User: The target is a DUF6129 domain-containing protein.

Target sequence: MAVAATELTEIERMLGSPEAVTQAFLALRQKFPHLAWIRCDASDVTETPYRSVGAFDLHLLDSADHCAQITDDPGRATGIVLAKRAAGS

Starting nanobody, numbered sequentially: QVQLQESGGGLVQPGGSLRLSCTASESIDSMHLMGWYRQISGKERELVARINAIGPRTDYSDSVKGRFTITRDNTKNTVYLQMNSLKRGDTAVYYCNAKHQWGDPGDEIWGQGTQVTVSS

Structure prediction before any mutation:
């Protein structure tokens, strides 16, 4: 199932809020339980982010074939990778 | 609170094989990074192998490349370490490790360890 443009807009809005990082993730999982969610460090992902919002790089995830892979195509995306950028390391 | 349980350690002859298992008490689907570290007696704990949730992508220390294989099975909440062509220098306590999220040091979870002894 594709990630809709309206879903991406809301995800970006929620990530841009001043709320605590952990609270934002929990809220996102609750609002979008149909999406697969992965958290990682931005240093662990070499692909160009789909979006950068606040402290996060957002990547689209295609997990339909049992192998989770990053995609540029919202039409293939079944999940989201939230990659947190290091604060000063 | 997530807990990690290792199994599969034991005594094996040089050239032999062992398979270590690490089972998590909760789902590992969204866990960023899991892996195996080892502590050789008298030395600091060192990375052996790690696997992330994307791809999945794997990383190995140079000393084990070509001999050890890390895999994950999300349906069993388990990470495996297949150790082939074992050498005496592989004798160590092997620890499973998981980073639950965003690389924060306080978010690391460790197992209690399993002993691997390579001896004739």

All structures and binding effects here are computed predictions, with no experimental measurements behind them.

Where is the nanobody's p.Gly55Val + p.Trp102His variant predicted to land relative to the parent sequence?

Advisor: About on par, so the starting design remains the parent sequence. It has no reliable pose, whereas the variant sets CDR2's Val55 against target Ile70. In CDR3, His102 rests on target Phe25 and Arg29, hydrogen-bonds to Trp37's backbone and uses its own backbone to bond Arg39. These contacts bring no clear advantage.

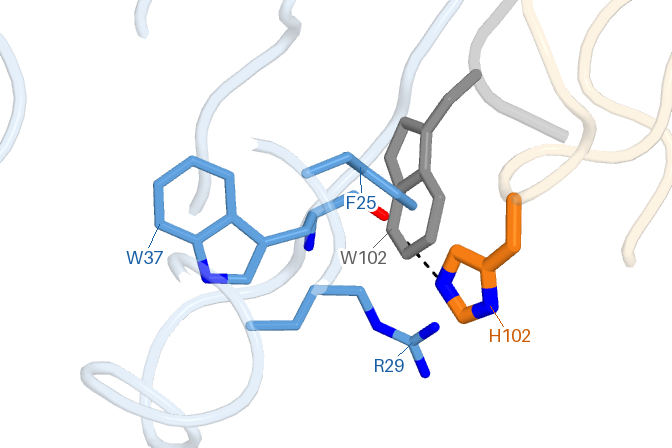
Binder p.Trp102His near target Phe25, Arg29 and Trp37, with the old binder overlaid on the new pose (old side chain gray, new orange, target blue). Here and below, any dashes link polar atoms that lie close in one sampled model; the description keeps to bonds found in a majority of the models.

User: Rate p.Ile54Trp + p.Gln101Tyr: is it predicted to help, hurt or be neutral?

Advisor: It hurts. Both CDR2 and CDR3 gain a bulky aromatic ring, but neither design docks convincingly, so contacts cannot explain the decline.

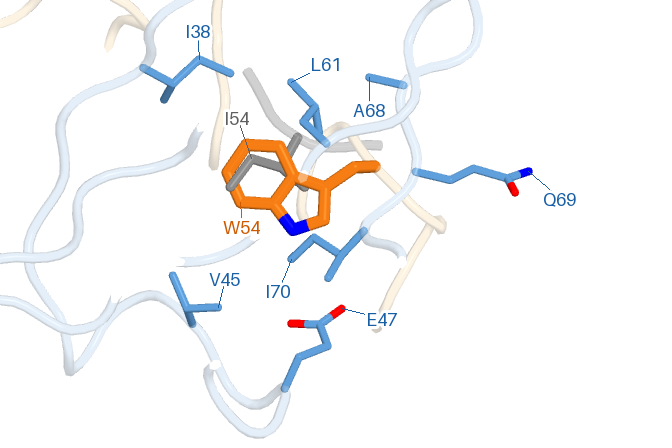
Binder p.Ile54Trp near target Ile38, Val45 and Ile70.

User: Is predicted binding lower or higher after p.Ile54Asn + p.Arg57Leu?

Advisor: Lower. CDR2 trades a hydrophobic side chain for a polar one and loses a positive charge. The placement stays uncertain, and either swap could be responsible.

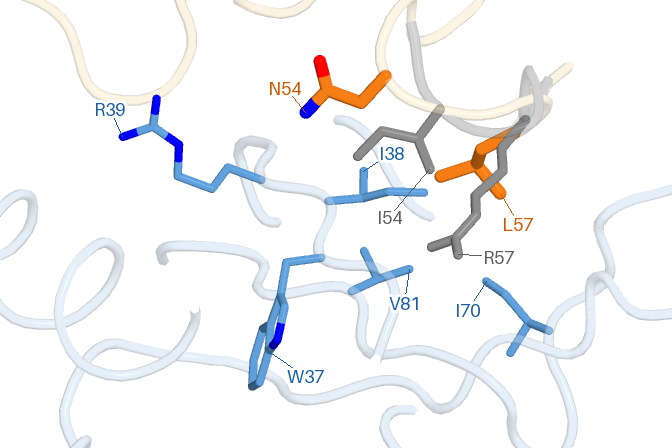
Binder p.Ile54Asn + p.Arg57Leu near target Ile38, Arg39 and Ile70, with the old binder overlaid.

User: Does p.Ile54Arg + p.Trp102Phe weaken or strengthen the modelled association?

Advisor: It weakens it. Position 54 becomes charged while 102 keeps a smaller aromatic ring. Arginine is costly to bury, but there is no dependable pose to test that explanation.

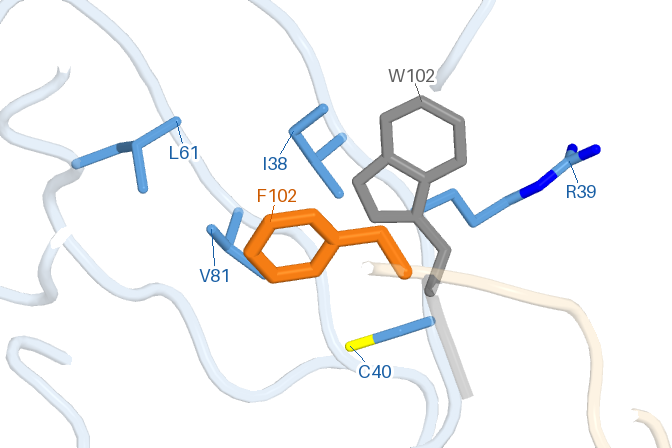
Binder p.Trp102Phe near target Ile38, Arg39 and Cys40, with the old binder overlaid.

User: Where do the predictions put p.Gly55Ile + p.Arg57Tyr?

Advisor: Below the parent sequence. CDR2 gives up a flexible glycine and a charge for two large, more hydrophobic residues, without settling onto the target.

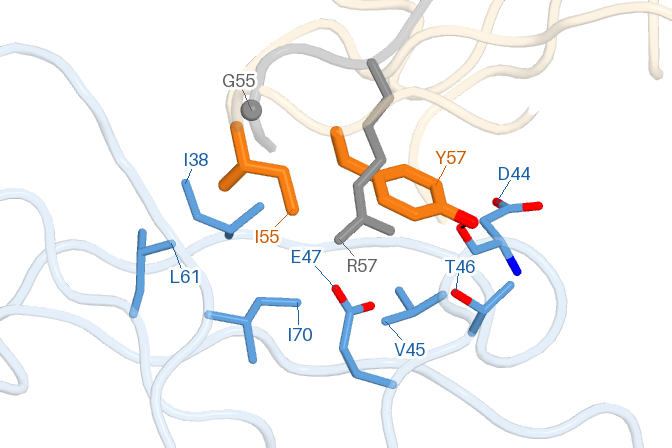
Binder p.Gly55Ile + p.Arg57Tyr near target Val45, Thr46 and Ile70.

User: Is p.Ala53Thr + p.Ile54Thr expected to help, hurt or be neutral?

Advisor: It hurts, again with no trustworthy pose. Every variant replacing Ile54 so far has fallen behind, hinting that isoleucine suits this CDR2 position, though each carried another swap.

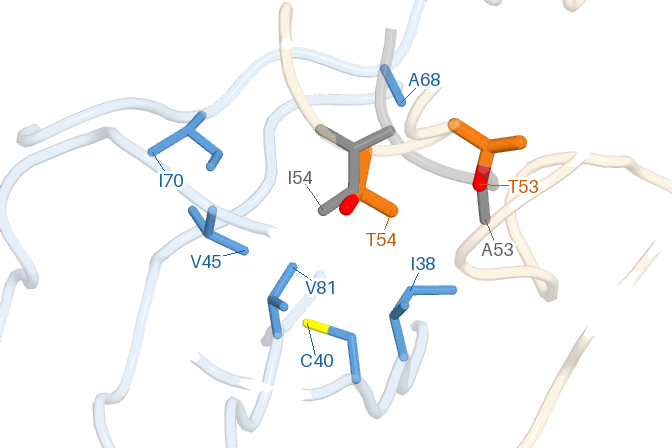
Binder p.Ala53Thr + p.Ile54Thr near target Ile38, Val45 and Ile70.

User: Is computed binding lower or higher with p.Gly55His + p.Gly103Glu?

Advisor: Neither; it is essentially the same, and the parent sequence stays. Glycines in CDR2 and CDR3 give way to polar side chains, with the docking still unresolved.

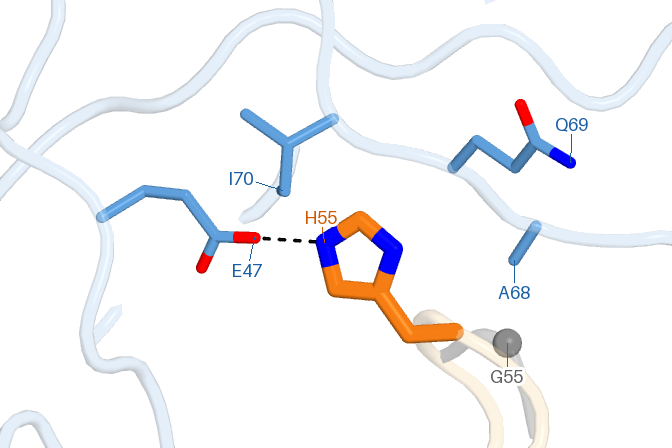
Binder p.Gly55His near target Glu47, Gln69 and Ile70.

User: Should p.Arg57Met + p.Gly103Ser weaken or strengthen the predicted association?

Advisor: It weakens it. Methionine keeps much of arginine's length without the charge, and serine restricts CDR3 more than glycine does. No reliable contacts show which matters.

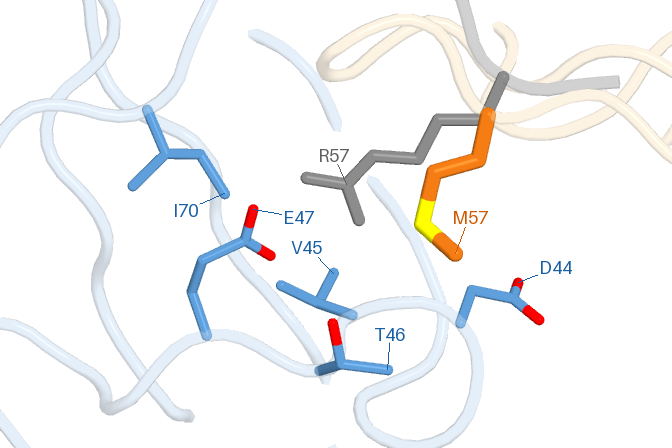
Binder p.Arg57Met near target Asp44, Thr46 and Glu47.

User: Where does p.Asp29Gly + p.Gly55Tyr land in the predictions?

Advisor: Below the parent sequence. CDR1 loses an acid and CDR2 gains a ring, but the binding mode remains too uncertain to supply a reason.

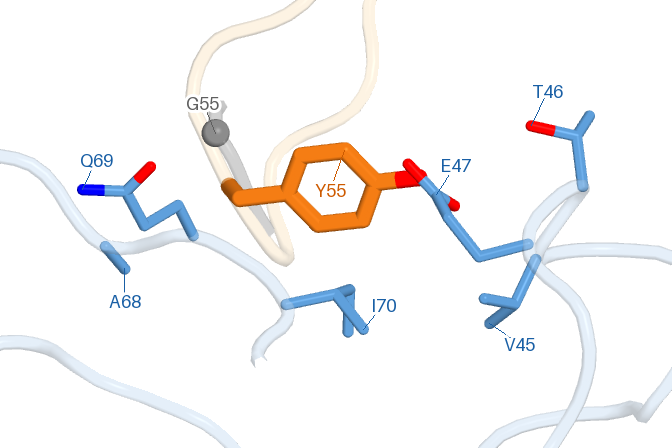
Binder p.Gly55Tyr near target Glu47, Gln69 and Ile70.

User: How would the predictions rate p.Arg57Met + p.Gln101Leu?

Advisor: It hurts. Both positions turn hydrophobic, and no convincing pose emerges. Removing Arg57 has consistently accompanied a decline, although never as a lone swap.

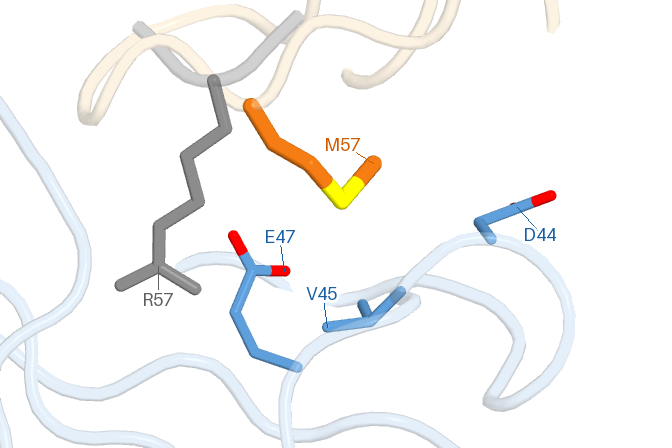
Binder p.Arg57Met near target Asp44, Val45 and Glu47, with the old binder overlaid.

User: Is predicted binding lower or higher after p.Gln101Arg + p.Trp102Asp?

Advisor: Higher, and this variant becomes the parent sequence. CDR3 now has a defined place: Arg101 lies against target Ile38 and pairs backbone to backbone with Arg39, on a target strand. Asp102 forms a salt bridge with the target's helical Arg29, while its backbone also bonds Arg39. Strand pairing and complementary charge plausibly anchor the loop, but the swaps share the credit.

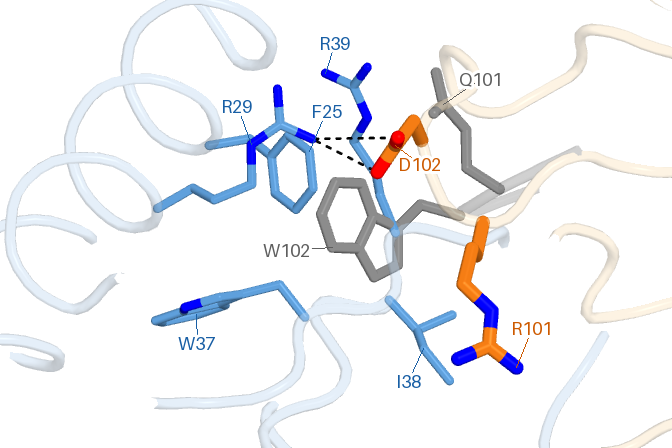
Binder p.Gln101Arg + p.Trp102Asp near target Arg29, Ile38 and Arg39, with the old binder overlaid.

User: Does p.Leu33Lys + p.Pro56Asp weaken or strengthen the computed association?

Advisor: It weakens it greatly, and the pose becomes unreliable. CDR1's Leu33 only grazed target Asp44, while CDR2's Pro56 sat against Cys67 in a target loop. Losing proline's rigid, nonpolar ring may matter, as may a charge at 33 disturbing the nanobody itself.

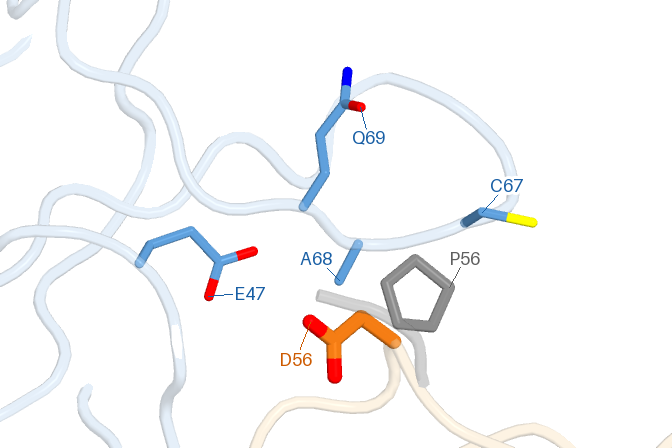
Binder p.Pro56Asp near target Cys67, Ala68 and Gln69.

User: Where is p.Asp29Thr + p.Lys99Tyr predicted to land?

Advisor: Far below the parent sequence, without a dependable pose. Binder Asp29 hydrogen-bonded to target His66, and CDR3's Lys99 formed salt bridges with target Asp41 and Asp44. Tyrosine cannot balance those acids, a likely cost, though not an isolated one.

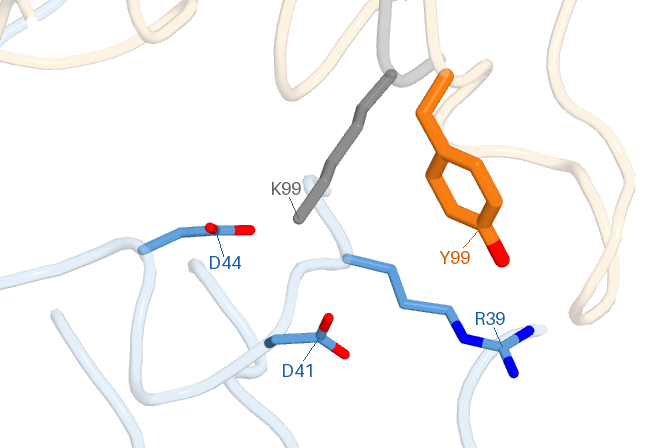
Binder p.Lys99Tyr near target Arg39, Asp41 and Asp44.

User: Is p.Asp29Gln + p.Arg57Thr predicted to help, hurt or be neutral?

Advisor: It hurts. Binder Asp29 and Arg57 touched and hydrogen-bonded to target His66 and Thr46, respectively; neither replacement keeps a steady contact. Binder Ala53 also loses its backbone bond to target Ala68, and binder Asn74 lets go of His66, suggesting that this side of the interface loosens.

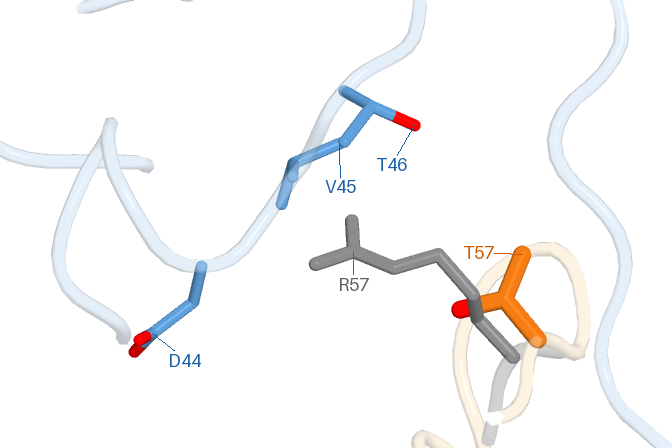
Binder p.Arg57Thr near target Asp44, Val45 and Thr46.

User: Is modelled binding lower or higher after p.Arg101Gln + p.Gly106Glu?

Advisor: Much lower, with no settled pose. Position 101 reverts to glutamine, giving up the arginine that lay on target Ile38. Binder Gly106 bonded target Asp41 through its backbone, so glutamate there might crowd CDR3 and repel that acid.

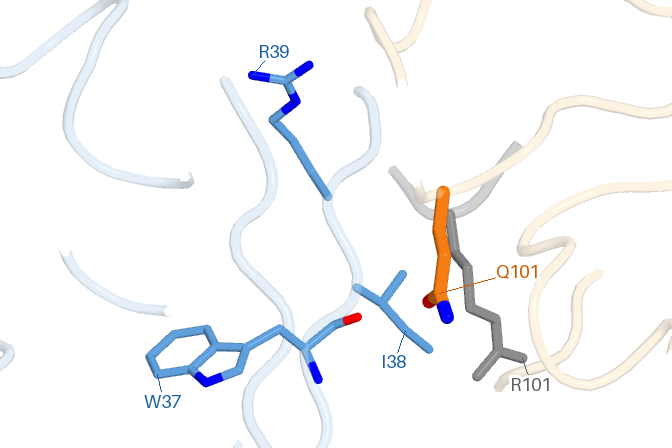
Binder p.Arg101Gln near target Trp37, Ile38 and Arg39.

User: Does p.His32Tyr + p.Asp104Glu weaken or strengthen the predicted association?

Advisor: It strengthens it, and both swaps join the parent sequence. In CDR1, Tyr32 retains histidine's packing against target Ile38 and Cys40 and its hydrogen bond to Asp44, while adding packing against Asp44 and a bond to Asp41's backbone. CDR3's Glu104 keeps the salt bridge to target Arg39 but drops aspartate's bond to Thr22. Tyrosine's longer reach could explain the gain, though it was not tried alone.

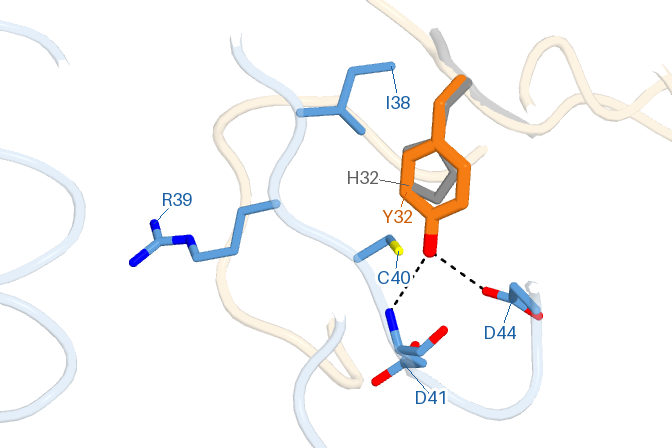
Binder p.His32Tyr near target Ile38, Cys40, Asp41 and Asp44.

User: Where do the predictions place p.Asp29Glu + p.Asp102Leu?

Advisor: Above the parent sequence, which it replaces. Leu102 exchanges the salt bridge with target Arg29 for packing against Phe25 and Arg29, keeping the backbone bond to Arg39. Leucine may suit the surface formed by that ring and arginine's nonpolar stem. Binder Glu29 loses aspartate's bond to target His66 and finds no lasting partner. Elsewhere, binder Arg50 gains a salt bridge to target Asp44 and binder Ile54 leaves target Val81, so the benefit cannot be assigned to leucine alone.

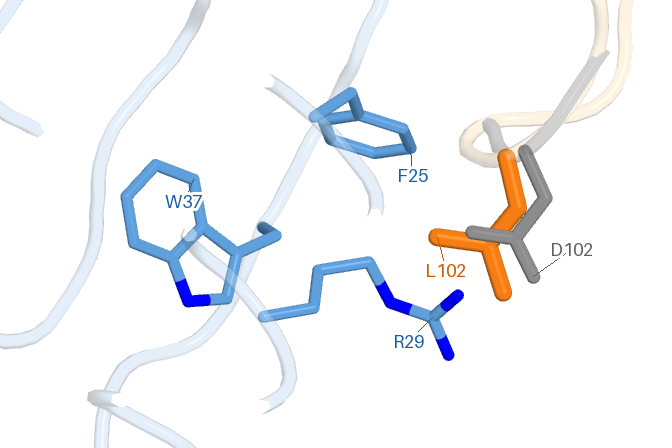
Binder p.Asp102Leu near target Phe25, Arg29 and Trp37.

User: Is p.Pro56Gln + p.Gly106Leu expected to help, hurt or be neutral?

Advisor: It hurts badly, and the docking becomes uncertain. The swaps remove the proline touching target Cys67 and the glycine whose backbone bonds target Asp41. Uncharged replacements also fare poorly, then, suggesting that loop shape matters at one or both sites.

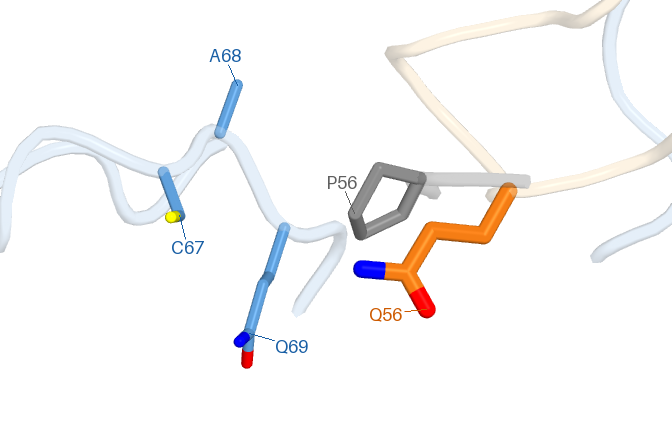
Binder p.Pro56Gln near target Cys67, Ala68 and Gln69.

User: Is predicted binding lower or higher after p.Pro56Asn + p.Arg101Pro?

Advisor: Far lower, with no credible pose. The proline facing target Cys67 goes again, along with the arginine lying on Ile38. Proline at 101 lacks a backbone hydrogen-bond donor and could disrupt pairing with target Arg39, though either swap might suffice.

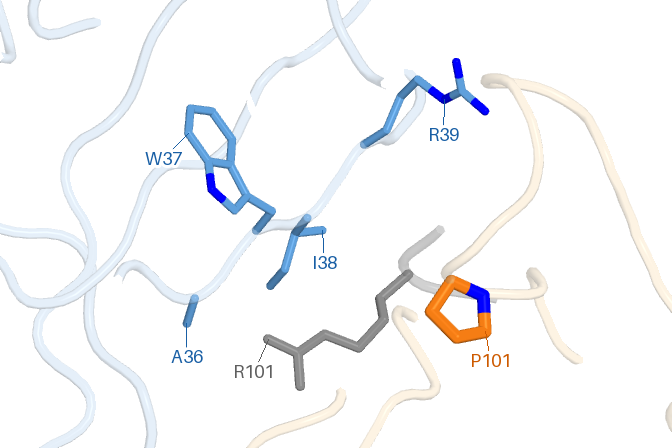
Binder p.Arg101Pro near target Trp37, Ile38 and Arg39, with the variant overlaid on the earlier pose.

User: Which design comes out best overall?

Advisor: The one carrying p.Asp29Glu + p.His32Tyr + p.Gln101Arg + p.Trp102Leu + p.Asp104Glu. It is predicted to bind far better than the start, with moderate confidence in its interface.

Final sequence: QVQLQESGGGLVQPGGSLRLSCTASESIESMYLMGWYRQISGKERELVARINAIGPRTDYSDSVKGRFTITRDNTKNTVYLQMNSLKRGDTAVYYCNAKHRLGEPGDEIWGQGTQVTVSS

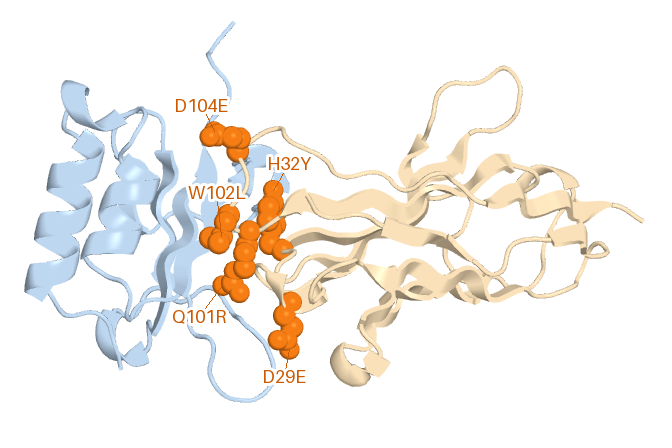
The whole final complex, with the target pale blue, the binder pale orange and side chains that differ from the start as orange spheres.

User: What does this target want from a binder?

Advisor: The predictions favor a CDR3 that follows the target strand around Arg39, with backbone hydrogen bonds from binder positions 101 to 103 to Arg39 and from Gly106 to Asp41. Along it, they favor arginine at 101 against target Ile38, leucine at 102 against Phe25 and Arg29, an acid at 104 facing Arg39, and Pro105 against Arg39 and Lys84.

The target's acidic patch is met by positive side chains: binder Lys99 reaches Asp41 and Asp44, and Arg50 reaches Asp44. Binder Tyr32 combines packing and hydrogen bonding there, while Asn52 bonds Asp44's backbone. In CDR2, nonpolar Ile54 covers target Ile38, Cys40, Val45 and Ile70, and Pro56 meets Cys67.

The predictions argue against replacing binder Pro56, Lys99, Arg101 or Gly106, and less strongly Ile54 or Arg57. Every swap came paired with another, so these preferences for individual positions remain inferences.